Designing a minibinder for antibiotic biosynthesis monooxygenase

Our target is antibiotic biosynthesis monooxygenase from Thermodesulfobacteriota: MVQASIRISVPLEKLKEVLQTFKAILGPIRSEPGCVSCRCYIDAEAENNICFLEEWQGDADLEAHLRSDHFGVLIGAIDLFVEDPEVRFQTIASTAGAEAIKAARAR

We start from this minibinder: MSLRELAIAAFKAMQAGDMEGFREYYIAAFEKQLGENAEALVNIIRTHSDEEVIKFYDGQFGFEKVEEAVKEYDAENQ

Every structure and binding outcome here is a computed prediction, and none is measured.

Serine in place of the binder's Thr47, with lysine in place of His48, is expected to weaken binding. His48, in a loop, hydrogen bonds to target Glu17 and rests against Phe81, while Thr47 only grazes that glutamate. The mutant cannot be placed reliably, so the starting design remains our template, the best so far.

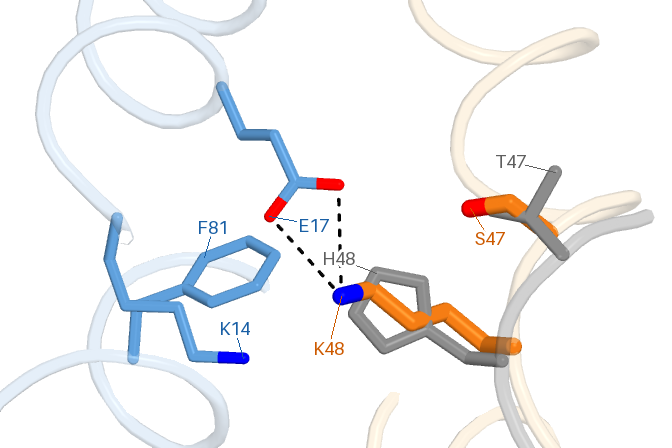
Serine replaces Thr47 and lysine replaces His48 near target Glu17 and Phe81, with old side chains gray, new ones orange and target residues blue. Only one of the repeated predictions is pictured each time, with dashes for its possible hydrogen bonds; some don't hold up in repeat predictions, and the text doesn't count them.

Let's talk about aspartate in place of Ala40, again with lysine in place of His48. The pair is predicted to hurt binding badly. Ala40, in helix 3, touches target Gln20, where a charge may fit poorly, but the new contacts are uncertain and either mutation could be responsible.

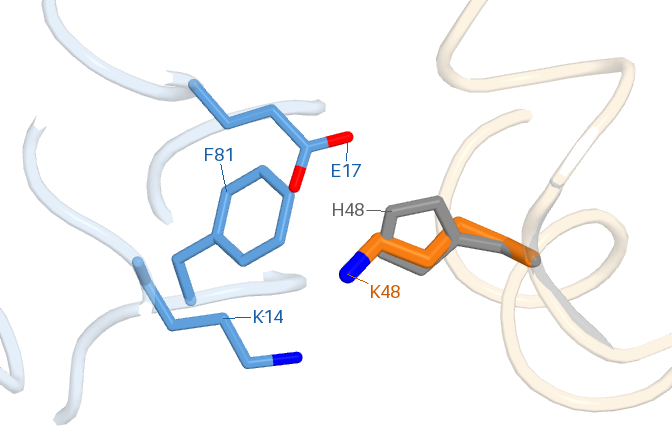
Lysine replaces His48, overlaid on the template's pose near target Lys14, Glu17 and Phe81.

If we introduce methionine in place of Ala7 and phenylalanine in place of Gln60, the predicted verdict is severe impairment. Ala7 has no lasting target contact, whereas Gln60, in helix 4, meets target Gly72 and Val73. A ring might crowd that spot, though no dependable pose confirms it.

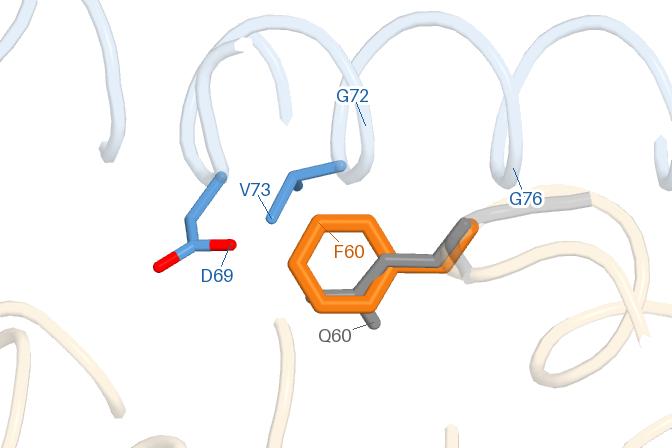
Phenylalanine replaces Gln60, overlaid on the template's pose near target Gly72 and Val73.

With histidine in place of Gln33 and alanine in place of Asn37, the target is expected to find our binder a looser partner. Gln33, in helix 2, hydrogen bonds to the backbone of target Asp69, and Asn37 touches target Ala24. Both contacts may suffer, but the mutant's placement is unclear.

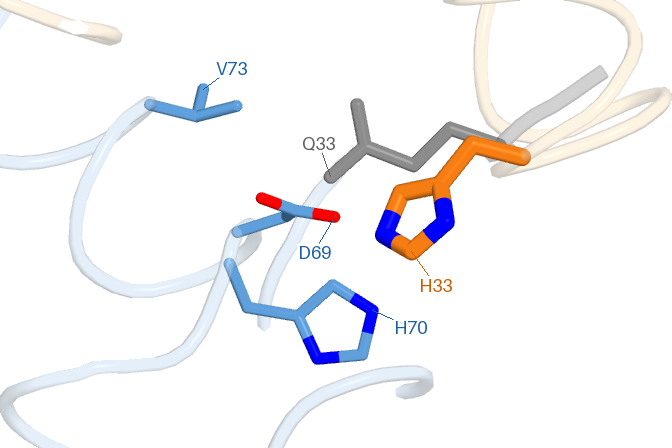
Histidine replaces Gln33 near target Asp69, His70 and Val73.

Think of tyrosine in place of Phe56, with threonine in place of Gly59, as a predicted downgrade. From helix 4, Phe56 covers target Gly76, Ala77 and Leu80, and Gly59 skims the same stretch. Extra bulk and hydroxyls may suit this nonpolar patch poorly, although we have no trustworthy pose.

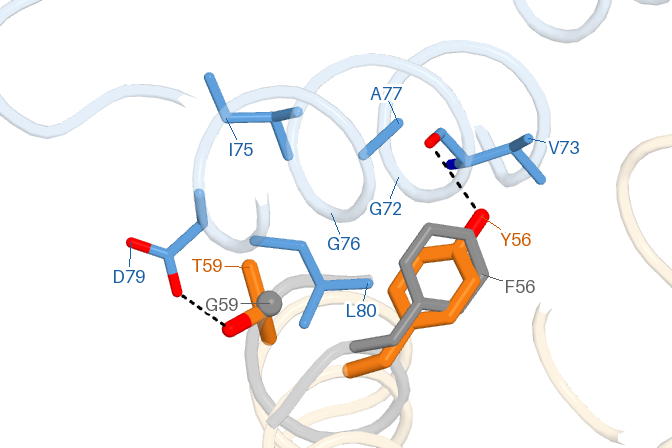
Tyrosine replaces Phe56 and threonine replaces Gly59 near target Gly76, Ala77 and Leu80.

Glutamine in place of Leu34, with arginine in place of His48, is expected to weaken binding greatly. The first mutation puts a polar group where leucine meets target Pro28, and the second removes the ring beside target Phe81. The new contacts cannot be established.

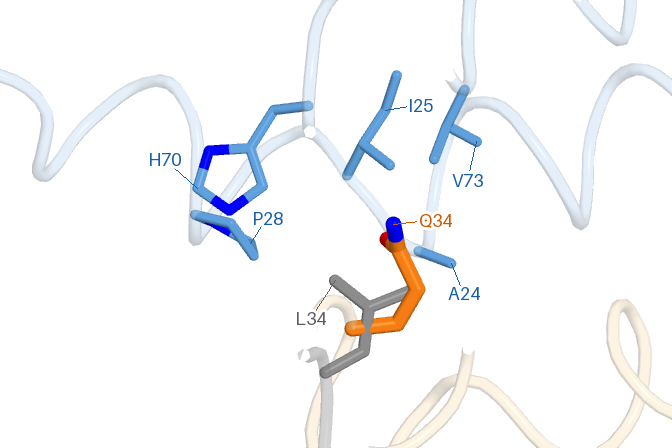
Glutamine replaces Leu34, overlaid on the template's pose near target Ile25 and Pro28.

Let's talk about methionine in place of Phe30. It helps predicted binding. Phenylalanine, in helix 2, touches target Val73, yet methionine makes no steady contact, and the binder's Lys55 loses its hydrogen bond to the backbone of target Asp79. The contacts don't explain the gain. This mutant becomes the template.

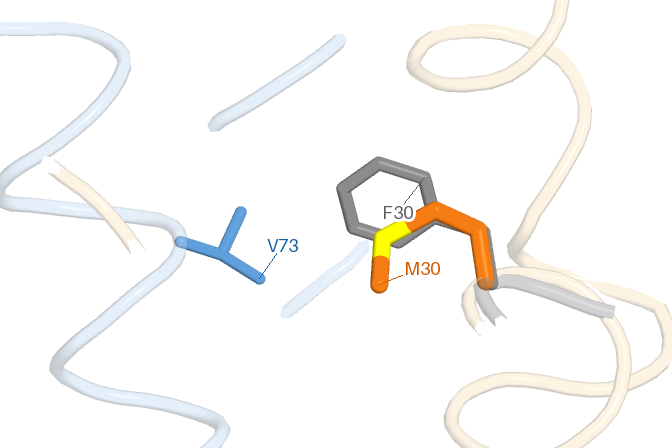
Methionine replaces Phe30 near target Val73.

If we introduce histidine in place of Tyr26 and leucine in place of Gln33, the computed verdict is improvement. Position 33 gives up its hydrogen bond but lies against target His70 as well as Asp69, and the binder's Lys55 regains its bond. Nonpolar packing may help, though His26 could contribute without steadily touching the target. Both mutations join the template.

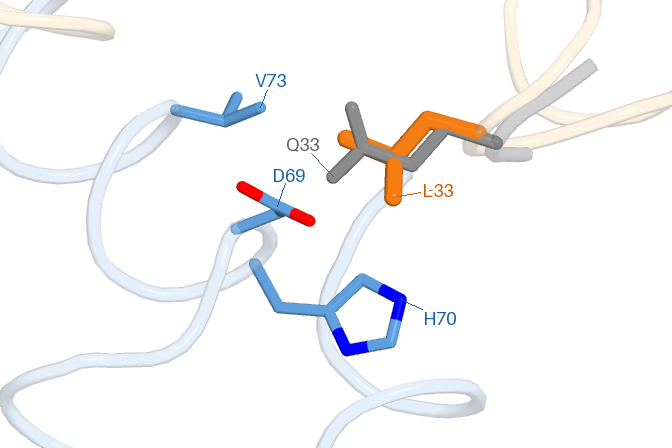
Leucine replaces Gln33 near target Asp69, His70 and Val73.

With asparagine in place of Leu3 and arginine in place of Leu33, the target is predicted to find a far looser partner. Both leucines rest on target Asp69. Asn3 hardly reaches it, and Arg33 forms no salt bridge with it while trading target His70 for Val73. Despite its charge, this patch may prefer nonpolar neighbors.

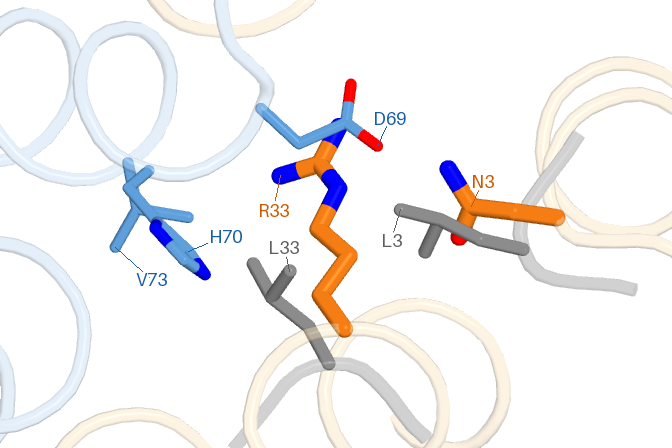
Asparagine replaces Leu3 and arginine replaces Leu33 near target Asp69, His70 and Val73.

Think of lysine in place of Ile44, with tryptophan in place of His48, as a large computed downgrade. Both original residues lean on target Phe81. Charge and bulk could disturb that arrangement, but the mutant finds no clear pose.

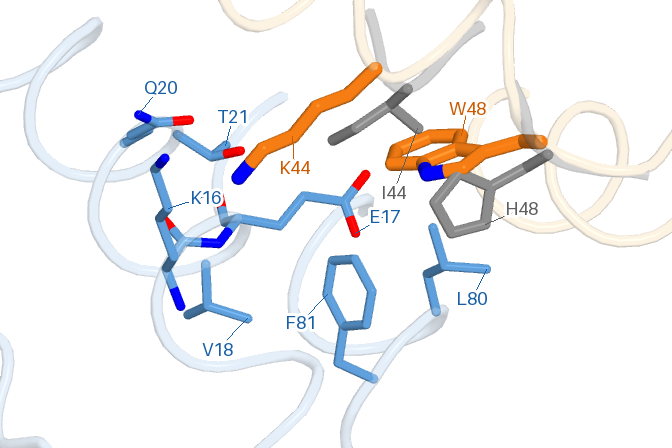
Lysine replaces Ile44 and tryptophan replaces His48, overlaid on the template's pose near target Glu17 and Phe81.

Lysine in place of His48, with phenylalanine in place of Gln60, is expected to weaken binding sharply. Contacts with target Glu17, Phe81 and Gly72 are at stake and, as in the earlier mutants carrying either change, no reliable placement emerges.

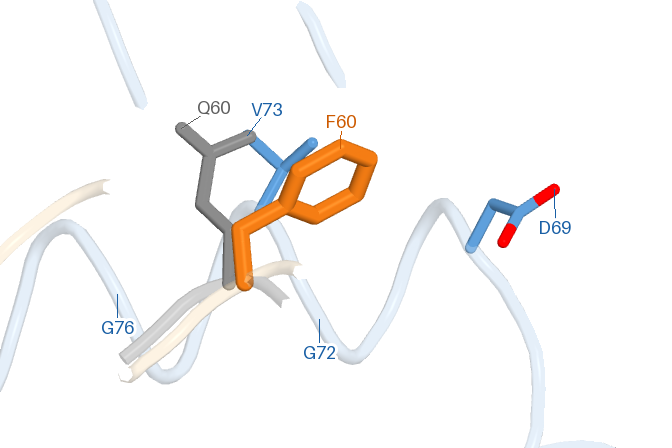
Phenylalanine replaces Gln60 near target Gly72 and Val73.

Let's talk about leucine in place of Asn37 and tryptophan in place of Phe56. Together they hurt modelled binding greatly. Asn37 sits against target Ala24, and tryptophan may be too large for phenylalanine's seat over target Gly76 and Ala77. Without a firm pose, that remains a guess.

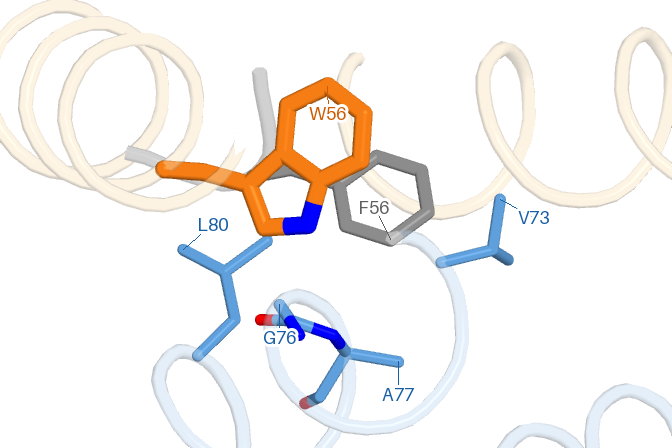
Tryptophan replaces Phe56 near target Gly76, Ala77 and Leu80.

If we introduce valine in place of Phe56 and histidine in place of Lys65, the predicted verdict is impairment. Valine keeps target Leu80 but loses Gly76 and Ala77, while neither residue at binder position 65 makes steady contact. Valine is probably too short to reach those small residues.

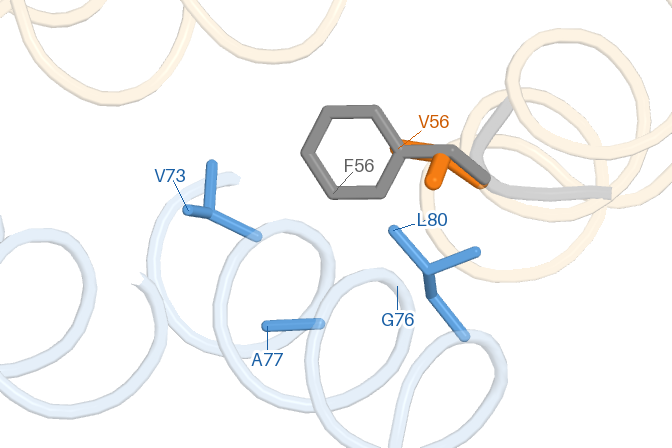
Valine replaces Phe56 near target Gly76, Ala77 and Leu80.

With proline in place of Leu41 and asparagine in place of Gln60, the target is expected to find a tighter partner. Glutamine merely touches target Gly72, whereas the shorter asparagine hydrogen bonds to that backbone through both its side chain and its own backbone. The binder's Lys65 also bonds to the backbone of target Arg67, and Met30 reaches target Val73. Proline, usually awkward in a helix, gives up leucine's contact with that valine but may reshape helix 3. We cannot divide the credit, and both mutations join the template.

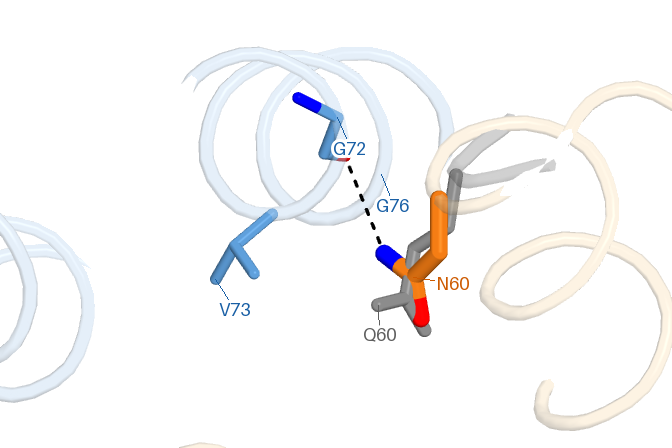
Asparagine replaces Gln60 near target Gly72, Val73 and Gly76.

Think of isoleucine in place of both Leu33 and Glu52 as a major predicted downgrade. Ile33 adds a contact with target Val73, and position 52 still touches target Leu80, but the hydrogen bonds from the binder's Asn60 and Lys65 vanish. Extra packing apparently cannot repay that loss.

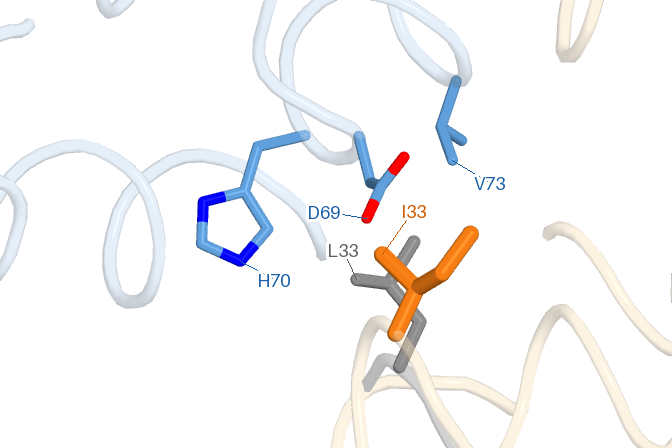
Isoleucine replaces Leu33 near target Asp69, His70 and Val73.

Phenylalanine in place of Met30, with threonine in place of Ile44, is expected to weaken binding greatly. Position 30 keeps its contact with target Val73, but threonine exchanges packing on target Phe81 for a hydrogen bond to Glu17. The binder's Asn60 also loses its backbone-to-backbone bond. Either mutation may contribute.

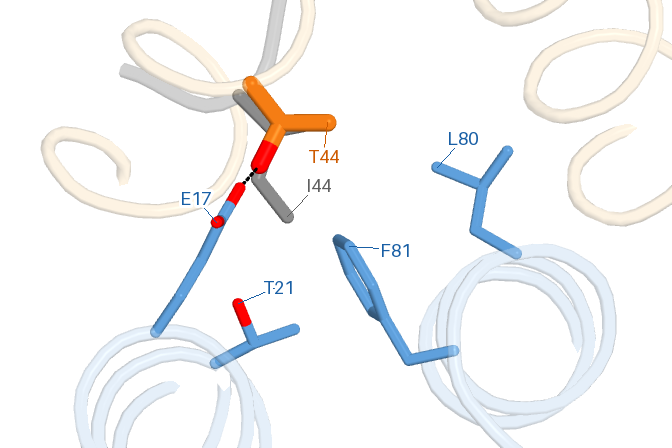
Threonine replaces Ile44 near target Glu17 and Phe81.

Let's talk about lysine in place of Ile8. It hurts predicted binding severely. Neither side chain, in helix 1, steadily touches the target. The binder's Arg4 gains a salt bridge to target Asp69 while its Lys65 loses the bond to target Arg67, which hardly explains so large an effect. Perhaps the charge disturbs the binder's own packing.

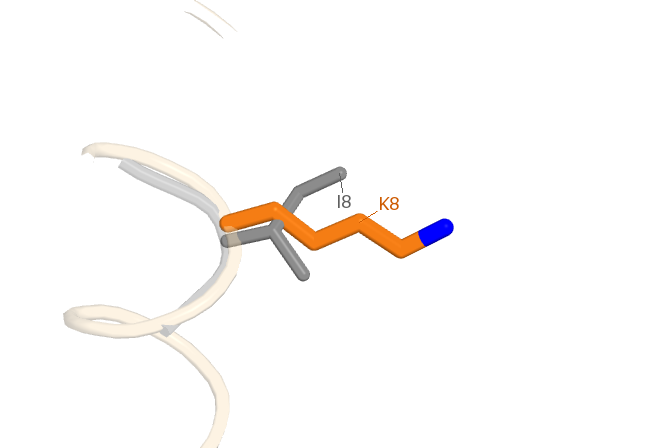
Lysine replaces Ile8, with no target residue near enough to draw.

If we introduce arginine alone in place of His48, the computed verdict is severe impairment. Arginine still touches target Phe81 and turns the hydrogen bond with Glu17 into a salt bridge, but it brings positive charge close to target Lys14. Repulsion, or losing the compact ring, may outweigh the bridge.

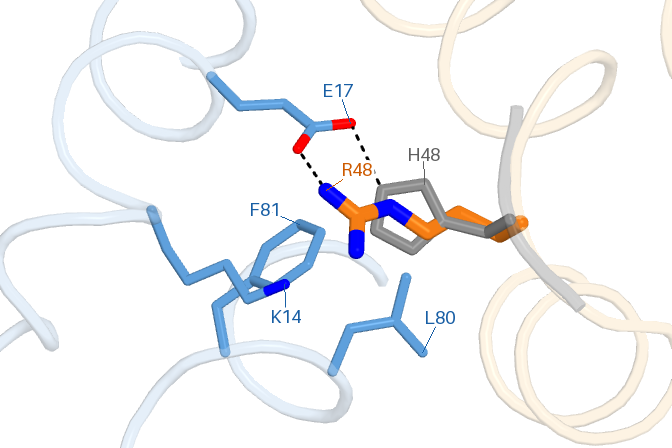
Arginine replaces His48 near target Lys14, Glu17 and Phe81.

Our best design therefore carries His26, Met30, Leu33, Pro41 and Asn60. Its interface is modelled with confidence, and it is predicted to bind far better than the start: MSLRELAIAAFKAMQAGDMEGFREYHIAAMEKLLGENAEAPVNIIRTHSDEEVIKFYDGNFGFEKVEEAVKEYDAENQ

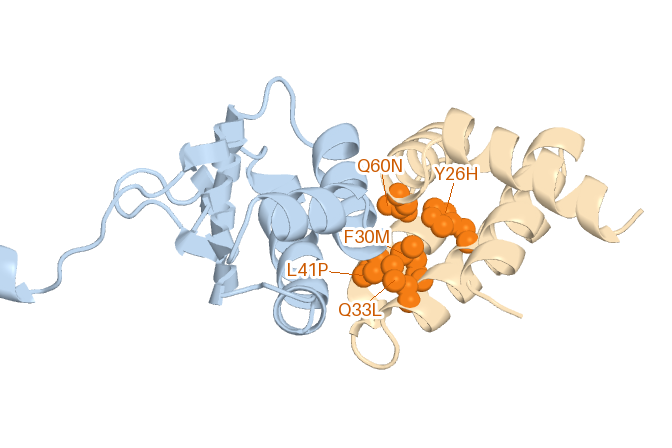
The final complex has the target pale blue, the binder pale orange and the changed side chains as orange spheres.

So what does this target want? The predictions favor histidine at binder position 48, between target Glu17 and Phe81, with nonpolar Ile44 alongside. They favor phenylalanine at 56 over target Gly76 and Ala77, leucines at 3 and 33 around target Asp69, and methionine at 30 beside target Val73. They also favor hydrogen bonds to the target's backbone, from a short amide at 60, which arrives together with Pro41, and from lysines at 55 and 65.

The predictions argue most directly against arginine at binder position 48 and lysine at 8. With less certainty, because these mutations come in pairs, they discourage lysine or tryptophan at 48, polar residues at 3, 34 and 44, a ring at 60, and resizing Phe56. Even a new salt bridge is no promise of better predicted binding.